A tyrosine, with its aromatic ring and hydrogen-bonding hydroxyl, stood out on one strand of the binding site of UPF0102 protein GYA62_07950, from Bacteroidota. This target was paired with a 94-residue minibinder, and each round tested swaps on the best design so far, called the parent. All structures and effects below are a model's predictions, plausible but never measured.

Target sequence: MNNSSHLDLGKRGEQIAVSYLVEKEYEIVETRWKHKHKEIDIIAKKNRTLVVVEVKTRSDNKYTQPEDAVDIKKQRFLTEAIEAFIQNYVDFDEIRFDIIAILLKQNEYTIYHIENAFEPV

Starting binder: MRRRRRRRRRIRFAGERFREDKVEQVVRFLSDIPEDDRQEALDLLQIFARYFNEEELEELRARLKKKFPPEFIEDMLEYIDELLEELEEEEEEQ

Predicted starting complex, target first:
């Protein structure tokens, strides 16, 4: 039995999110883009909008803790990270922050996509 | 026409093109969840509500009370109250 595949819940969620975005005609620009101590899960593009996507994945394990508390610090980090990214990426007119929630159940998953989930702080 | 570049680009935000705000989106998602599946509703709320500010949490709370049976939403309302308390505590620590 492979414990690493059981512990890779975030990678499974990210792969599902990428496939979902491609199906919705988004271009995937980067995944897991790092700047200093920050990481953007997915940077995508649709038309002239650069879309920063945070992916949140839950399994049906009832003891799985939710993400950190209300996270203005995370929103600031994502804003700072995308500002660094666009120093070398200019092919866009606007930026949007989205959240994709993926609820994993045994052989299924459900996707919820909030567009324009927050504004830069 | 040629665009002139500034020394520092300003981030332009896409928000006005969306007719459905994030509170409305969450309420719509919850409307599609069977009333028996309270855990899925709570999981969804817990994921998204963490990104809401105080005003948005209050609006979400009001919309939940208006649209859904008390039994479906009671755990979600408790979670929203916890988030509102956390926001108050963070404000006091500054």

At the start, binder residues 12 and 14 hydrogen-bonded through their backbones to target Ile95. The binder's third helix lay across the target's strands, with Phe48 against target Ile99, Ala101, Tyr112 and Ile114. Swapped positions below always belong to the binder.

## Round 1

Arg9 to Phe, Glu40 to Phe, Asp43 to Pro and Leu83 to Phe were together predicted to be deleterious. Position 40 gave up a salt bridge to target Lys105 and a hydrogen bond to target Tyr112. Pro43, a poor helix former, lost the salt bridge to target Arg58, and position 9 left target Val90 and Phe92. New packing, including Phe83 on target Val70, apparently did not compensate.

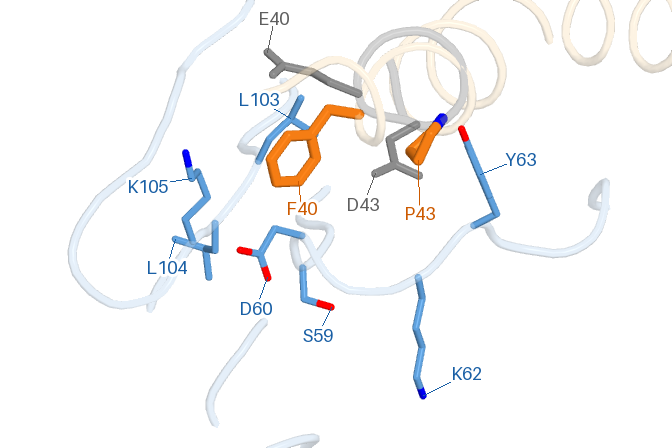
Glu40 to Phe and Asp43 to Pro near target Tyr63, Leu103 and Lys105, with old side chains gray, new ones orange and target residues blue. In every panel, a dashed line is a polar contact in that particular model; only those that persist from model to model count as bonds in the text.

## Round 2

With Arg12 to Ala, Phe13 to Trp and Arg17 to Val, the modelled interface deteriorated. Trp13 reached additional target residues, Ile82, Glu83 and Ile95, but both arginines had engaged target Glu94, and neither replacement did. Leaving that acid without its partners may have outweighed the larger ring.

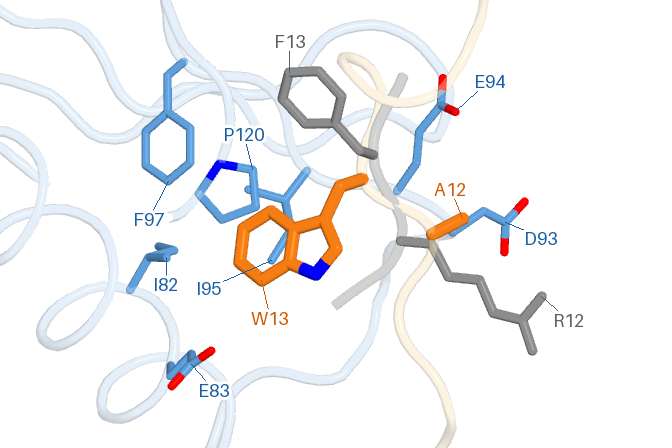
Phe13 to Trp and Arg12 to Ala near target Glu94, Ile95 and Phe97.

## Round 3

Phe13 to Tyr, Arg19 to Tyr and Phe52 to Met gave higher predicted affinity and were carried forward. Tyr13 kept the packing on target Phe97 and Pro120 while adding a hydrogen bond to target Glu83. Arg19 had made no lasting contact, whereas Tyr19 hydrogen-bonded to target Arg96 and lay against target Glu115 and Asn116, partly displacing binder Phe18. Met52 stayed off the target, so the tyrosines were the likelier contributors.

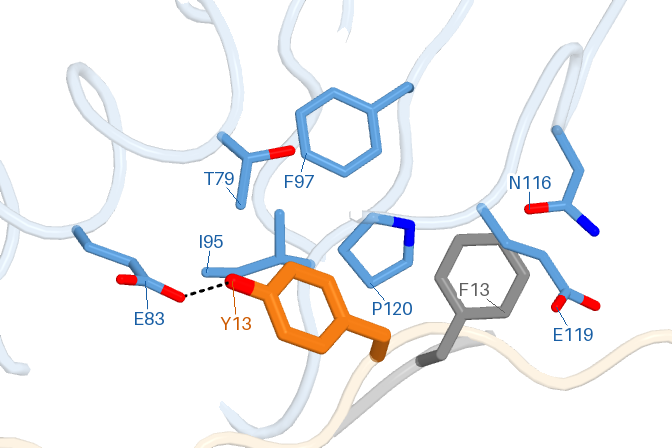
Phe13 to Tyr among target Glu83, Ile95, Phe97 and Pro120.

## Round 4

Glu40 to Gln with Leu87 to Met was predicted to be neutral, and the parent stayed. Gln40 replaced the salt bridge to target Lys105 with a hydrogen bond and still bonded to target Tyr112, suggesting that the charge was dispensable. Position 87 lost only a faint contact with target Val70.

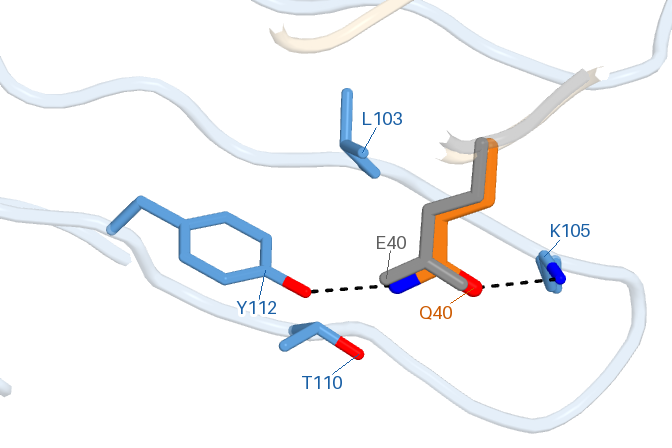
Glu40 to Gln beside target Leu103, Lys105 and Tyr112.

## Round 5

Predicted affinity was lower after Tyr13 to Gln, Glu40 to Asp and Leu87 to Asn. Gln13 turned toward target Asn116 and Glu119, abandoning the ring's hydrophobic packing. Asp40 kept the salt bridge but, being a carbon shorter, missed target Tyr112. Either loss could have mattered, while Asn87 sat clear of the target.

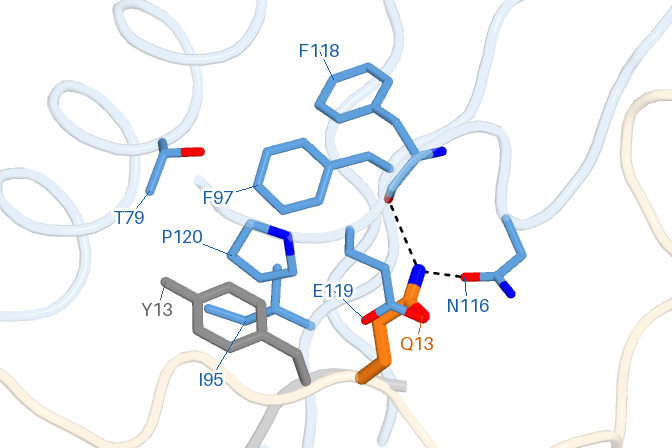
Tyr13 to Gln near target Phe97, Asn116 and Glu119.

## Round 6

The modelled interface improved with Ile11 to Met, Gly15 to Thr, Phe29 to Ile and Glu86 to Gln, giving a new parent. Ile29 retained target Tyr112 and Ile114 but released target His113. Gln86 settled on target Asp68 and Ala69, perhaps because it no longer brought a negative charge near that acid. Met11 lost target Ile86, Thr15 only grazed target Asn116, and binder Tyr19 shifted its hydrogen bond to target Glu94. No swap could be credited individually.

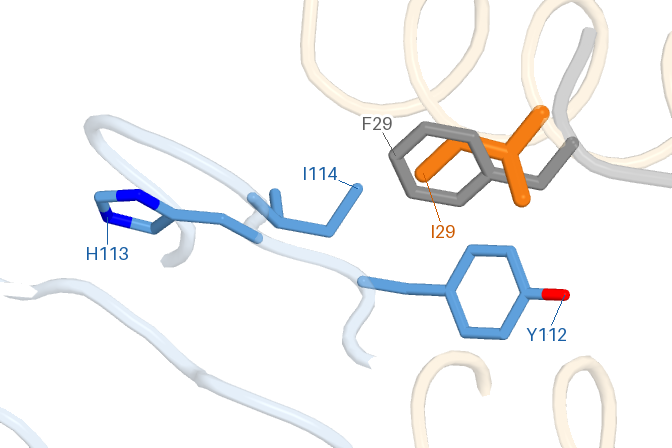
Phe29 to Ile against target Tyr112, His113 and Ile114.

## Round 7

Gln25 to Glu and Asp43 to Gly were predicted to be strongly deleterious. The Gln25 amide had hydrogen-bonded to the backbone of target Glu115, and glutamate, which cannot donate such a bond, lost it. Gly43 traded the salt bridge to target Arg58 for a backbone bond and may have loosened its helix. Binder Tyr19 also lost its hold.

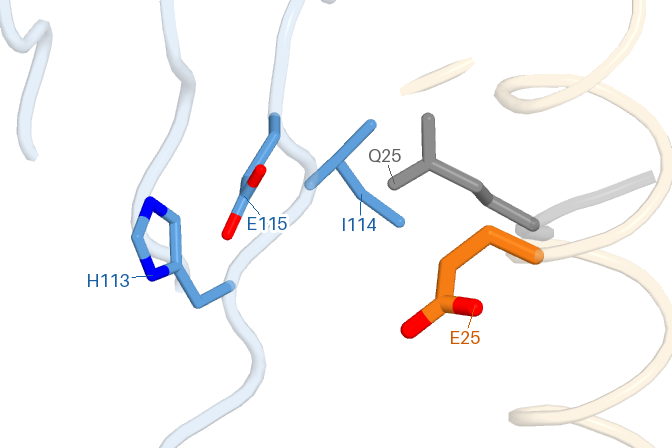
Gln25 to Glu beside target Ile114 and Glu115.

## Round 8

After Gln25 to Phe, Leu44 to Phe, Arg50 to Lys and Leu83 to His, predicted affinity was far lower. The model could not place this binder reliably, so its contacts were unreadable. In the parent, all four positions had touched the target, with Leu44 on target Leu103 and Tyr112, and Arg50 salt-bridged to target Glu67 and Asp71.

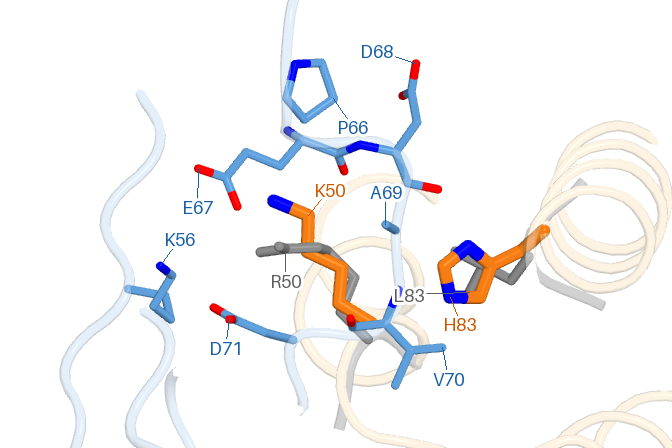
Arg50 to Lys and Leu83 to His, overlaid on the parent's pose near target Glu67, Val70 and Asp71.

## Round 9

Tyr13 to Phe, Lys22 to Glu and Tyr51 to Leu made the modelled interface deteriorate sharply. Phe13 kept its packing but lacked the hydroxyl for target Glu83. Glu22 lost a hydrogen bond to the backbone of target Ala117. Leu51 still touched target Ile99 but lost target Phe118, suggesting that an aromatic ring filled this space better.

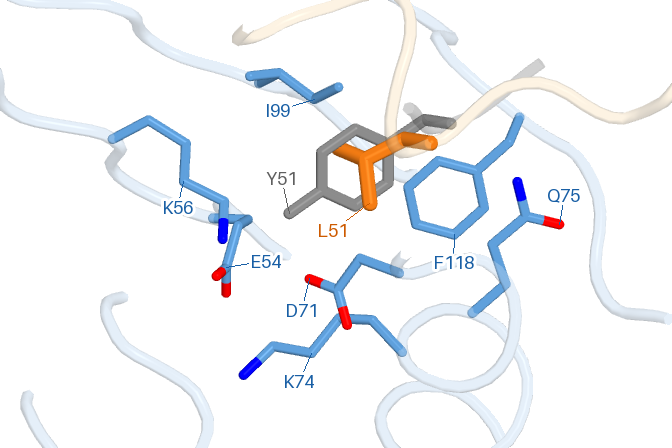
Tyr51 to Leu near target Lys74, Gln75, Ile99 and Phe118.

## Round 10

Arg9 to Phe, Val26 to Ser and Glu40 to Met lowered predicted affinity greatly. Positions 9 and 26 were marginal to the interface before and after. Met40 kept target Leu103 but could not reproduce the polar bonds to target Lys105 and Tyr112, making it the likeliest cause.

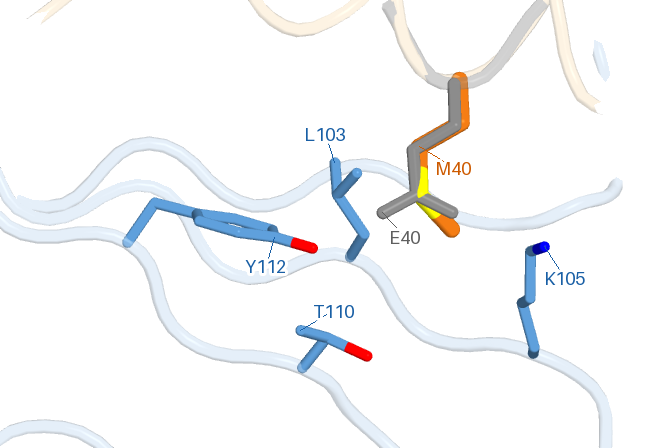
Glu40 to Met beside target Leu103, Lys105 and Tyr112.

## Round 11

Arg10 to Ala, Tyr19 to Phe, Lys22 to Glu and Tyr79 to Glu were predicted to be highly deleterious. Position 10 made no steady contact either way, but the others all lost hydrogen bonds: position 19 to target Glu94, and positions 22 and 79 to the backbones of target Ala117 and Glu67. Binder Arg50 also let go of target Glu67, an acid that Glu79 may have repelled.

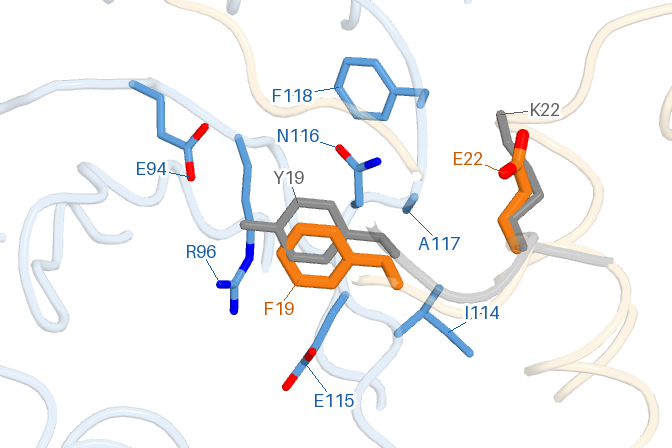
Tyr19 to Phe and Lys22 to Glu near target Glu94, Arg96 and Ala117.

## Round 12

The modelled interface deteriorated markedly with Tyr13 to Gln, Glu40 to Trp and Ile47 to Gln. Gln13 again left target Phe97 and Pro120, and Trp40 packed without the polar bonds of glutamate. Gln47 kept target Lys56 but lost target Arg58 and Ala101, where a branched hydrophobe had probably fitted better.

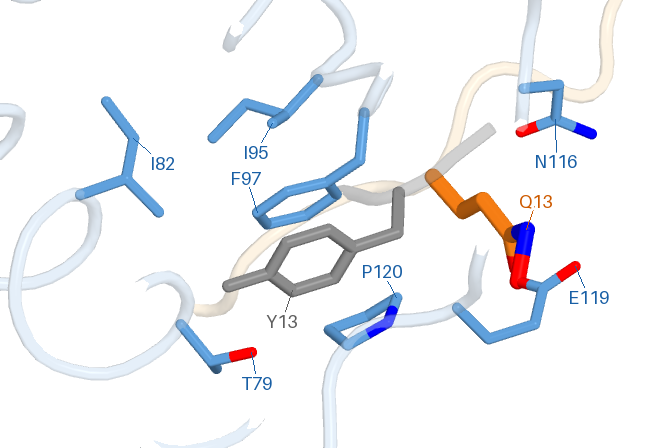
Tyr13 to Gln near target Phe97, Glu119 and Pro120.

## Round 13

Glu16 to Lys, Ile29 to Lys, Phe48 to Ala and Leu83 to Phe gave much lower predicted affinity, with no dependable binding pose. Ile29 and Phe48 had both covered target Tyr112 and Ile114. Charging one and truncating the other plausibly dismantled that hydrophobic center, whatever Lys16 might have gained near target Glu119.

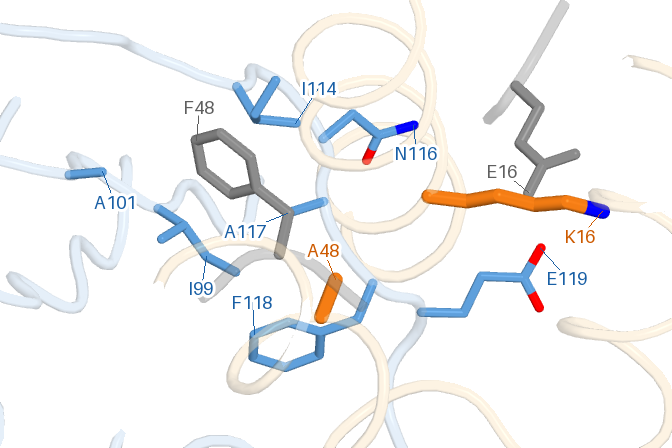
Phe48 to Ala and Glu16 to Lys, overlaid on the parent's pose near target Ile99, Ile114 and Glu119.

## Round 14

Tyr19 to Asn, Gln25 to Leu and Arg50 to Thr were predicted to be severely deleterious. Asn19 lost contact with the target, and Leu25 kept target Ile114 but not the bond to target Glu115. Short, uncharged Thr50 retained only a backbone bond to target Asp71, forfeiting the salt bridges to the acidic loop.

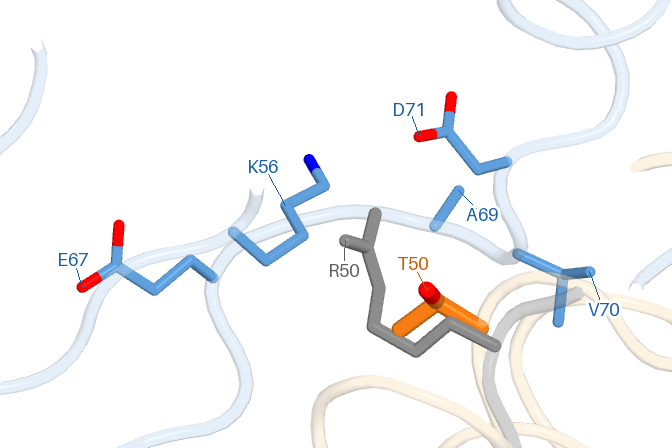
Arg50 to Thr near target Glu67, Ala69 and Asp71.

## Round 15

With Arg8 to Glu, Tyr19 to Pro and Met52 to Phe, predicted affinity was lower. Contacts at positions 8 and 52 were unchanged, whereas Pro19 lost target Glu94, Arg96 and Asn116. This again pointed to the value of the tyrosine.

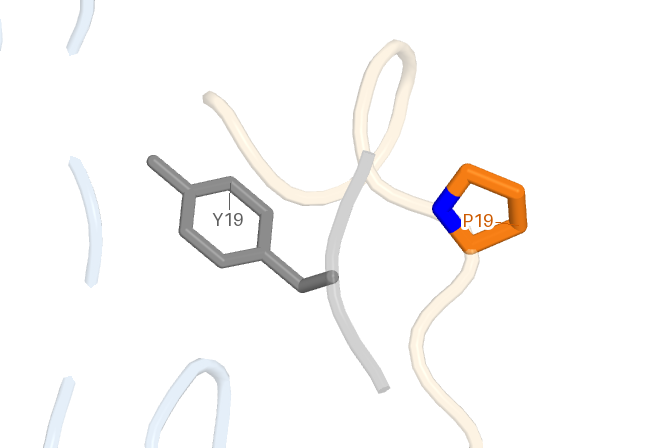
Tyr19 to Pro, with the parent overlaid on the new pose and no target residue near enough to draw.

## Round 16

Lys22 to Pro and Asp32 to Gly were predicted to be beneficial and entered the parent. Pro22 still packed on target Ala117 without the hydrogen bond, and position 32 stayed off the target. The contacts did not explain the gain, though proline may have steadied the start of the binder's second helix. Losing that bond therefore seemed insufficient to explain the Glu22 results.

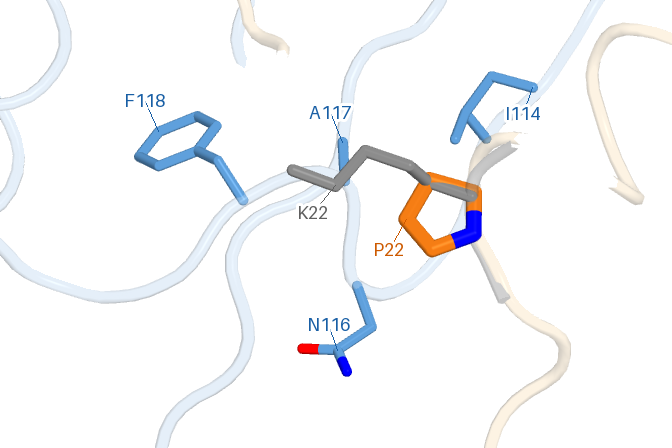
Lys22 to Pro beside target Ala117.

## Round 17

Arg10 to Gly, Asp43 to Ile, Met76 to Ile and Glu82 to Lys left predicted affinity about the same and were not kept. Ile43 replaced the salt bridge to target Arg58 with packing, while Lys82 removed a like-charge pairing with target Asp68. Gly10 lost only faint contacts, and position 76 had none. The salt bridge may have been dispensable, or its loss offset.

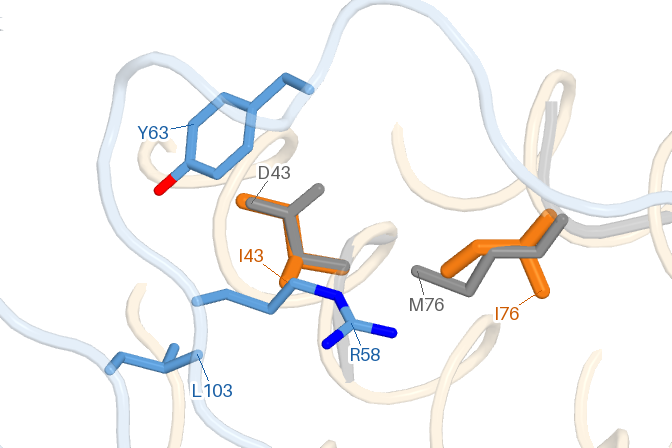
Asp43 to Ile and Met76 to Ile, with target Arg58, Tyr63 and Leu103.

## What the target favors

The best design came from round 16 and also carried the swaps of rounds 3 and 6. Its modelled interface was confident and much improved over the start.

Final binder: MRRRRRRRRRMRYATERFYEDPVEQVVRILSGIPEDDRQEALDLLQIFARYMNEEELEELRARLKKKFPPEFIEDMLEYIDELLEQLEEEEEEQ

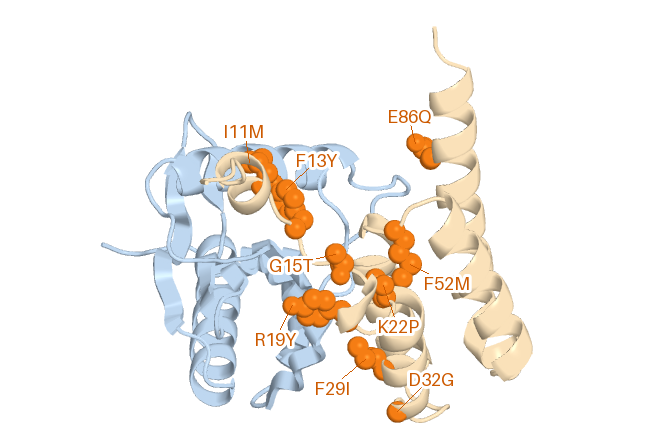
The final complex, with the target pale blue, the binder pale orange and side chains changed from the start as orange spheres.

Since swaps came in groups, individual preferences remained inferences. The predictions favored hydrophobic binder residues, Ile29, Leu44, Ile47 and Phe48, over the target strands bearing Ala101, Tyr112 and Ile114, with Tyr51 reaching target Phe118. They also favored binder tyrosines at 13 and 19, combining ring packing with hydrogen bonds to target Glu83 and Glu94, beside the backbone pairing with target Ile95.

Among the binder's polar positions, the model preferred Gln25 for the backbone of target Glu115, Glu or Gln at 40 for target Lys105 and Tyr112, and Arg50 and Tyr79 for the target's acidic loop. Binder position 22 suited proline, and 43 tolerated Asp or Ile. The predictions argued against shrinking the aromatic anchors, putting charge in the hydrophobic center, placing Glu at 22 or Gly or Pro at 43, and exchanging the hydrogen bonds at 25 and 40 for hydrophobic bulk.